# A nanobody against the archaeal UPF0201 protein AUI97_03905

The starting design was a 119-residue nanobody that lay across the β-strands of its target, the archaeal UPF0201 protein AUI97_03905. All structures and binding effects described here were computed, not measured.

Target sequence: MSFLVHSETEVRPTEDPEKVKKAVTNILRGEVEVQRVDEWSGKVIIEGKNEPSLERFRMILQRDRIRAAARSVLRRSVEGNRIVFYLNKQAAYAGHISFSAPEGESPLGPIHVIVETEDPDRLIGWLAGQREERRGE

Starting nanobody: EVQLLESGGGEVQPGGSLRLSCAASGFIFSHNIMSWYRQAPGKQREWVSHILIKNLTLYAESVKGRFTISRDNAKNTLYLQMSSLRAEDTAVYYCARLVVPPPGVPDVWGQGTLVTVKP

Here is the predicted structure of the unmutated complex.
């Protein structure tokens, strides 16, 4: 299954960049880059390809028994060939997944995740299980 | 001022090759996801390829194996190497910058360069 993951997470002036990087890498796997946005703030970028990039994300959904809830959020997050969603940064630092709004839920901002895929339904099924299917739907 | 300028389009025989370039200015090129799109006559614009900040690439199924996206951050230039061209590849090709996030869609477009594959 071919897909790309791109994630951006703000590093506020009051935050430790290494802790923000830890929050991101607790959930996602890939190549990490820390960018300076201005004198006092930064951004953590992580980019990955295919299943290895989301295996930890997938394992956490199963471990914490939140696959059905995540599937619902992810399906509502599809925009054409992209899945766009947001994670609570503090939950991620603790090794948990909590989906958040794009803005306004946390003073430190969310982890922004974009998954580029030509088959969002197949990818979501791999991440969070298939919707229960009945013959004849 | 943010600008994208495509070049390298032209006429080519089936099975031929072309290399498109997109010169970027007015922003930090290396910090942005870049994309190619195309629009055939009478059709809607369609996605062709993405290149991410760490140079990971993804292709539309219709061009996979024939097209290669790349970039040179030192020259602020995005490329599309096209090979094994077919008549259905005839289109205006657009360079685009992807805003991430939100809204996670192209926010800057070039004016386009025409590629014509002769029948």
């Amino acid at each position: 299954m071919s897909f790309l993951v791109h994630s951006e997470t703000e590093v506020r002036p009051t935050e430790d960049p290494e802790k923000v990087k830890k929050a991101v890498t607790n959930i996602l796997r890939g190549e990490v880059e820390v960018q300076r946005v201005d004198e006092w703030s930064g951004k953590v970028i992580i980019e990955g390809k295919n299943e290895p990039s989301l295996e930890r994300f997938r394992m956490i959904l199963q471990r914490d028994r939140i696959r059905a809830a995540a599937r619902s959020v992810l399906r509502r997050s599809v925009e054409g060939n992209r899945i766009v969603f947001y994670l609570n940064k503090q939950a991620a630092y603790a090794g948990h997944i909590s989906f958040s709004a794009p803005e306004g839920e946390s003073p430190l901002g969310p982890i922004h995740v974009i998954v580029e895929t030509e088959d969002p339904d197949r990818l979501i099924g791999w991440l969070a299980g298939q919707r229960e299917e009945r013959r004849g739907e | 001022e943010v600008q994208l300028l495509e070049s390298g389009g032209g006429e080519v025989q089936p099975g031929g090759s072309l290399r498109l370039s997109c010169a970027a200015s007015g922003f930090i090129f290396s910090h942005n996801i870049m994309s190619w799109y195309r629009q055939a006559p009478g059709k809607q614009r369609e996605w062709v390829s993405h290149i991410l900040i760490k140079n990971l690439t993804l292709y539309a199924e219709s061009v996979k194996g024939r097209f290669t996206i790349s970039r040179d951050n030192a020259k602020n230039t995005l490329y599309l190497q096209m090979s094994s061209l077919r008549a259905e590849d005839t289109a205006v090709y657009y360079c685009a910058r992807l805003v991430v996030p939100p809204p996670g869609v192209p926010d800057v477009w070039g004016q386009g360069t025409l590629v014509t594959v002769k029948p």

Numbering runs sequentially along each chain, not by an antibody scheme. In the binder's CDR2, H50 hydrogen-bonded to target E116, K54 formed a salt bridge with target E33, and L52, L56 and L58 gathered around target L4. CDR1 touched target H6 and Q35, CDR3 reached target H6, E8, R82, H112 and I114, and the framework met target E118. Each mutant was made from, and compared with, the best design so far, called the parent.

## 1. G104→D

Binder G104, in CDR3, made a backbone hydrogen bond to target R82. The G104→D mutant outperformed the parent in predicted binding and was carried forward. The aspartate rested against R82, and binder V100 gained contact with target H112. A negative charge may suit the neighbouring arginine well enough to offset the nearby acidic target E79.

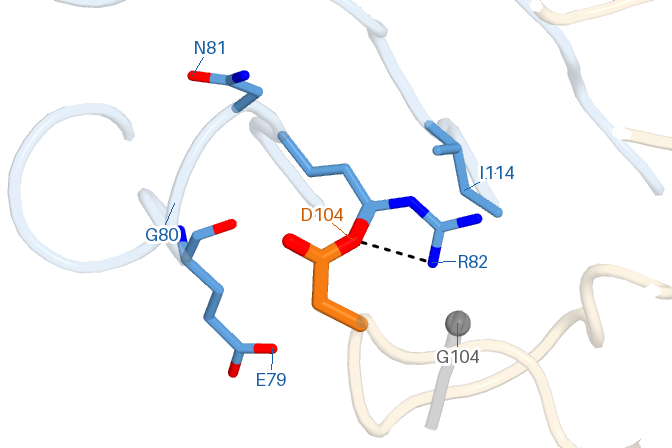
G104→D beside target E79, R82 and I114, with the old residue in gray, the new one in orange and target residues in blue. In every panel, a dashed line is a polar contact in that particular model; the text counts only contacts that most of the models share.

## 2. V100→I

In CDR3, V100 sat against target H6, E8, H112 and I114. Predicted affinity after V100→I stood below the parent's. Isoleucine kept all these contacts except H112, and binder D104 came away from target R82. Even one extra carbon may shift the loop.

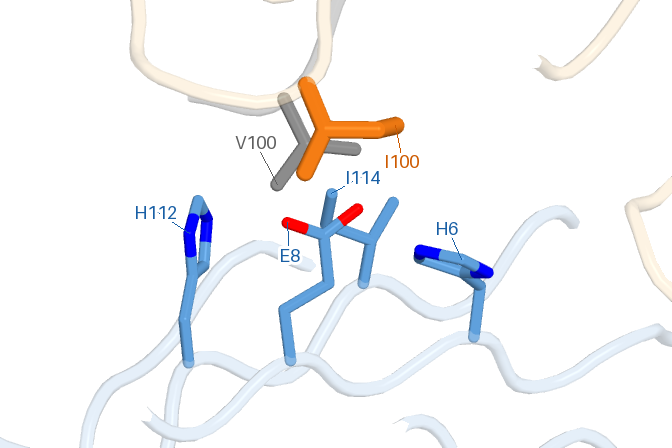
V100→I among target H6, E8, H112 and I114.

## 3. V100→L

The same valine, lying on target H6, E8, H112 and I114, was next changed to leucine. In the model, this made the binder far less sticky toward the target. Leucine touched only E8 and I114. Binder L56 gained target L4, but contacts of binder W47, T57 and L58 with target E118, K49 and S2 were lost. The site probably fits compact valine better than either larger side chain.

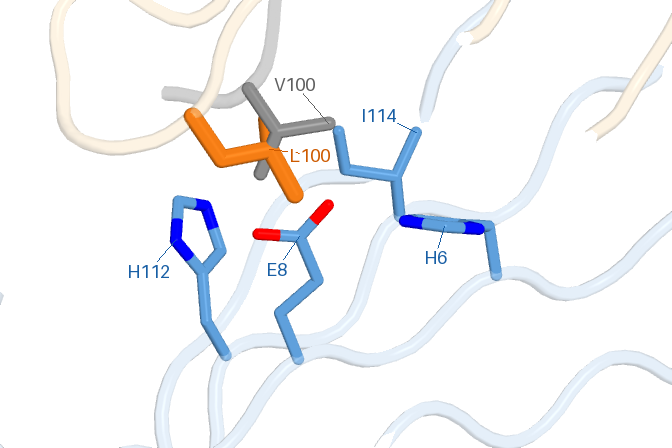
V100→L with target H6, E8, H112 and I114.

## 4. P102→L

Binder P102, in CDR3, leaned on target Y86. P102→L seemed to diminish computed affinity sharply. The mutant could not be placed reliably on the target, so its contacts are unknown. Proline restricts the backbone, and the loop may depend on that restraint.

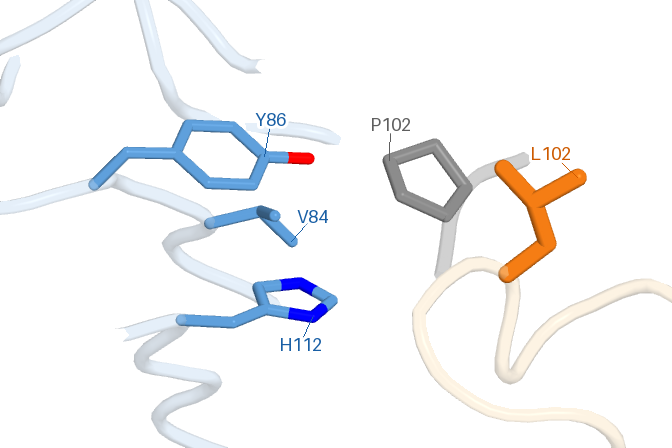
P102→L near target V84, Y86 and H112.

## 5. I33→D

I33, in CDR1, lay against target H6. I33→D was predicted to weaken binding greatly, and no dependable bound arrangement emerged. Aspartate removes a nonpolar surface and brings negative charge toward an already acidic face, either of which could be costly.

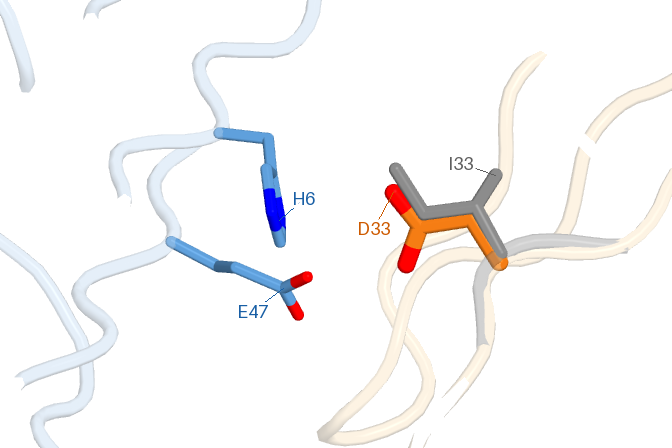
I33→D laid onto the parent's pose, with target H6 and E47.

## 6. H31→T

H31, also in CDR1, touched target Q35. The H31→T mutant underperformed the parent in modelled binding. Threonine still met Q35, but binder V100 lost target H112 and binder D104 lost target R82. The shorter side chain may support this edge less well, although the link to CDR3 is unclear.

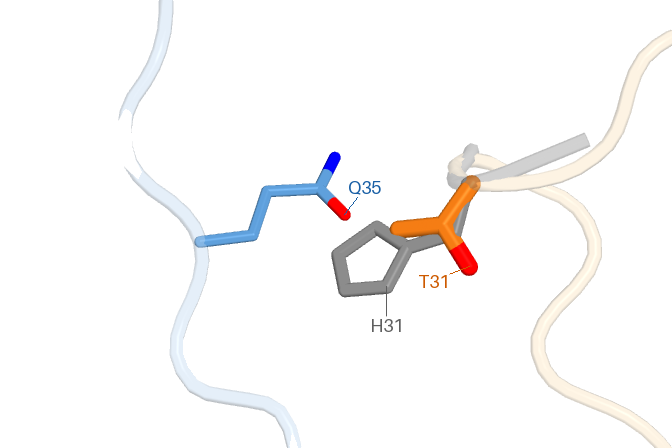
H31→T beside target Q35.

## 7. I53→N

In CDR2, I53 contacted target H6 and made a backbone hydrogen bond to target E47. Expected affinity after I53→N fell far below the parent's, and the binding position was uncertain. Asparagine is similar in size but polar, which suggests that isoleucine's nonpolar, branched side chain mattered.

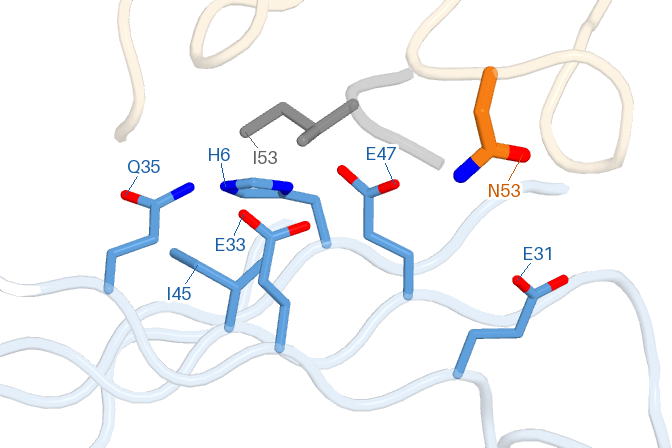
I53→N laid onto the parent's pose, near target H6, I45 and E47.

## 8. L56→V

L56, in CDR2, covered target E47 and G48. L56→V rendered the binder much less sticky in the prediction, with no trustworthy placement on the target. Valine is also nonpolar but shorter, so it may have failed to reach this strand.

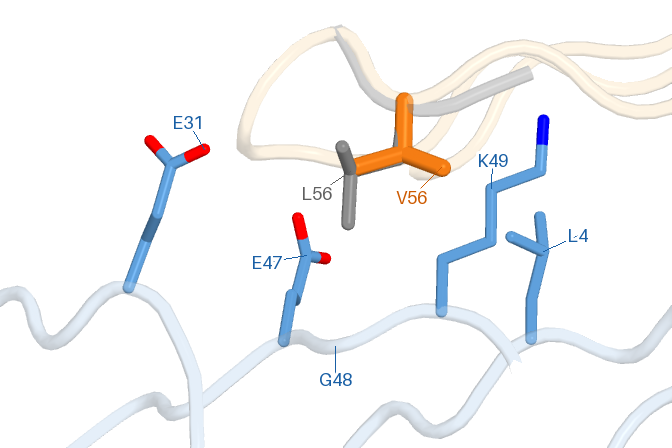
L56→V laid onto the parent's pose, with target L4, E47, G48 and K49.

## 9. P102→F

Phenylalanine replaced binder P102, which had rested on target Y86. The replacement appeared to diminish predicted affinity. The new ring found no lasting partner. Binder L56 and P101 gained target L4 and H112 respectively, but binder W47 lost target E118, and binder H50 lost both its hydrogen bond and its packing with target E116. As with leucine, added nonpolar bulk apparently could not stand in for proline's shape.

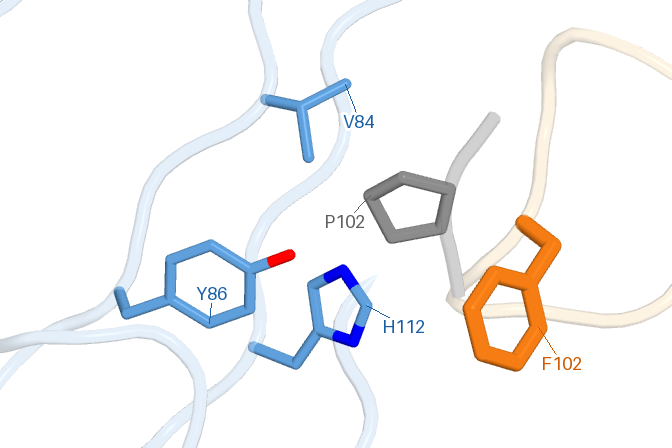
P102→F near target V84, Y86 and H112.

## 10. H50→K

H50, in CDR2, pressed against target E116 and hydrogen-bonded to it. H50→K was predicted to weaken binding severely, and the complex could not be modelled with confidence. Although lysine complements glutamate in charge, this position probably depends on the flat shape and bonding geometry of histidine.

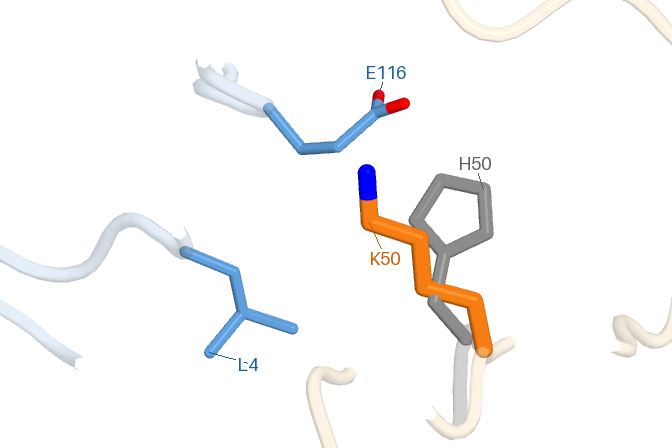
H50→K laid onto the parent's pose, beside target L4 and E116.

## 11. H31→R

Arginine replaced binder H31, the neighbour of target Q35. This mutant's computed binding surpassed the parent's, and it became the new parent, retaining G104→D. R31 kept the Q35 contact, while binder D104 exchanged its packing on target R82 for a hydrogen bond to target H112. Together with the threonine result, this suggests that a long polar side chain suits the position.

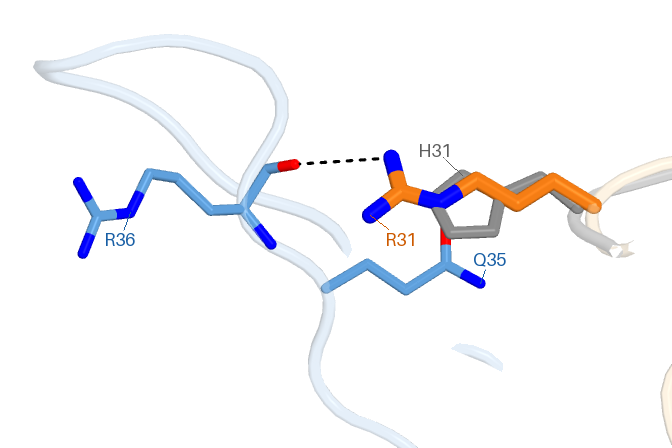
H31→R with target Q35 and R36.

## 12. P101→Q

P101, in CDR3, only grazed target H112. Predicted affinity after P101→Q stood above the parent's, so the replacement was kept alongside G104→D and H31→R. Glutamine likewise just brushed H112. Elsewhere, binder K54 gained packing against target E33, and binder K64 lost a hydrogen bond to target S2. The local contacts do not explain the gain.

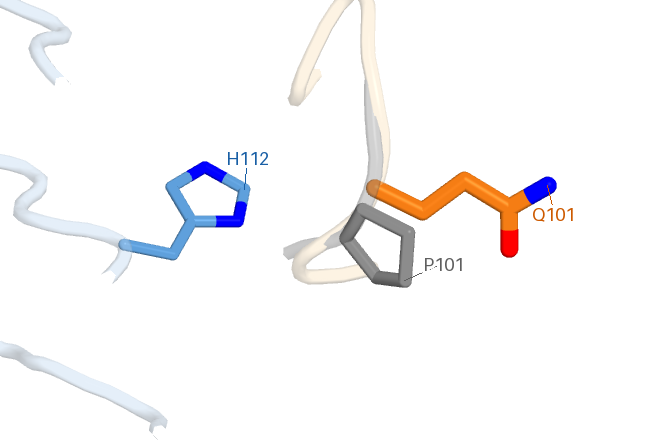
P101→Q beside target H112.

## 13. K54→S

K54, in CDR2, lay among target E31, E33 and E47, with a salt bridge to E33 and a backbone hydrogen bond to E47. K54→S left the modelled binder far less sticky. Serine held no consistent contact with the target. It probably lacked both the length and the positive charge to engage this glutamate cluster.

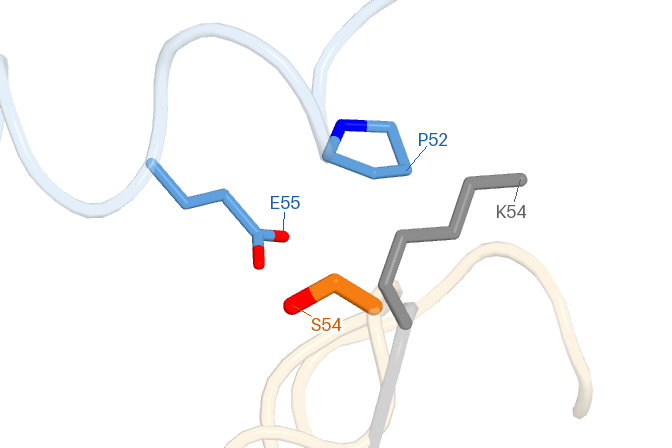
K54→S with the parent laid onto the mutant's pose, near target P52 and E55.

## 14. I33→W

Tryptophan replaced binder I33, which had sat on target H6. This seemed to reduce computed affinity greatly, and no reliable pose was found. The large ring may have crowded the interface. With the aspartate result, that points to a preference for a medium-sized nonpolar residue.

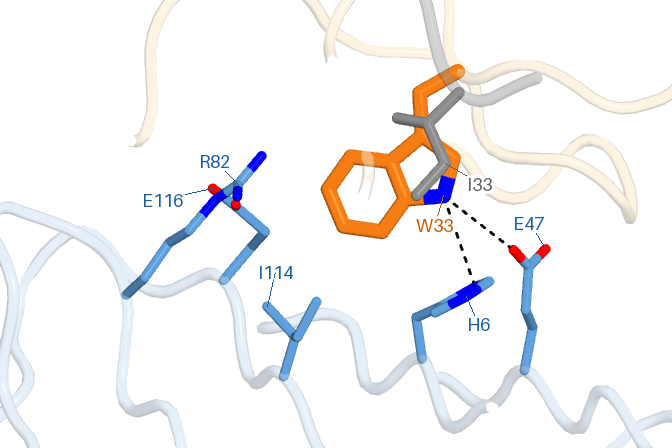
I33→W among target H6, E47, R82, I114 and E116.

## 15. P103→N

P103, in CDR3, had no persistent contact with the target. P103→N was predicted to weaken binding substantially. Asparagine skimmed target E79 and R82, and binder L98 and D104 gained contact with R82, while binder K54 lost its packing on target E33. The proline may act indirectly, by holding the loop's shape.

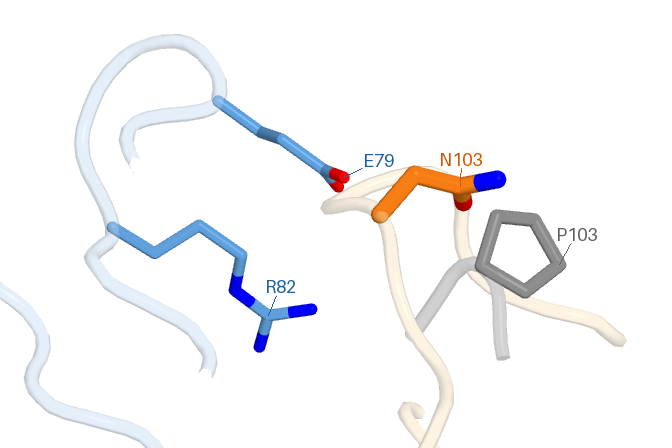
P103→N near target E79 and R82.

## 16. P102→Y

In this parent, binder P102 lightly touched target Y86, H112 and the target's own P102. The P102→Y mutant fell far short of the parent in predicted binding. Tyrosine settled against target Y86 and P102, and binder L98 gained target R82. However, binder R31 lost target Q35, binder K54 lost target E31, and binder T57 lost its backbone hydrogen bond to target K49. As with the other replacements here, losing proline may have reshaped the loop and disturbed the wider fit.

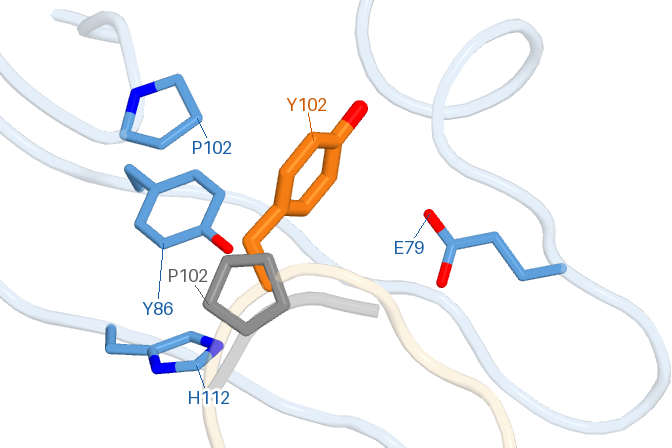
Binder P102→Y with target E79, Y86, P102 and H112.

## The final design

The best design was mutant 12, carrying H31→R, P101→Q and G104→D.

Final sequence: EVQLLESGGGEVQPGGSLRLSCAASGFIFSRNIMSWYRQAPGKQREWVSHILIKNLTLYAESVKGRFTISRDNAKNTLYLQMSSLRAEDTAVYYCARLVVQPPDVPDVWGQGTLVTVKP

Its predicted binding was far better than the starting design's, with moderate confidence in the modelled interface. In that model, binder R31 touched target Q35 and hydrogen-bonded to the backbone of target R36. Binder D104 made a backbone hydrogen bond to target R82, hydrogen-bonded to target H112, and lay against target V84 and I114.

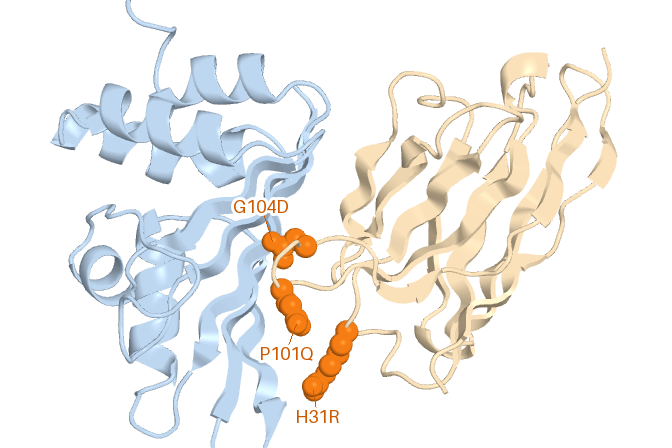
The final complex, with the target in pale blue, the binder in pale orange and side chains that differ from the start as orange spheres.

## What this target wants from a binder

The predictions favor a CDR2 that meets the target's glutamates with specific partners: histidine at 50 for target E116, and a long, positive lysine at 54 for target E31, E33 and E47. Nonpolar contacts appear closely sized, with isoleucine preferred at binder positions 33 and 53, leucine at 56 and valine at 100. Binder W47, L52, T57, L58 and E61 also formed part of the interface but were not varied.

Predicted gains came from arginine at 31, aspartate at 104 and, for unclear reasons, glutamine at 101. The prolines at binder positions 102 and 103 were favored despite making little contact. The predictions argue against replacing those prolines, enlarging 33 or 100, shortening 31, 54 or 56, making 33 or 53 polar, or putting lysine at 50 on the strength of charge alone.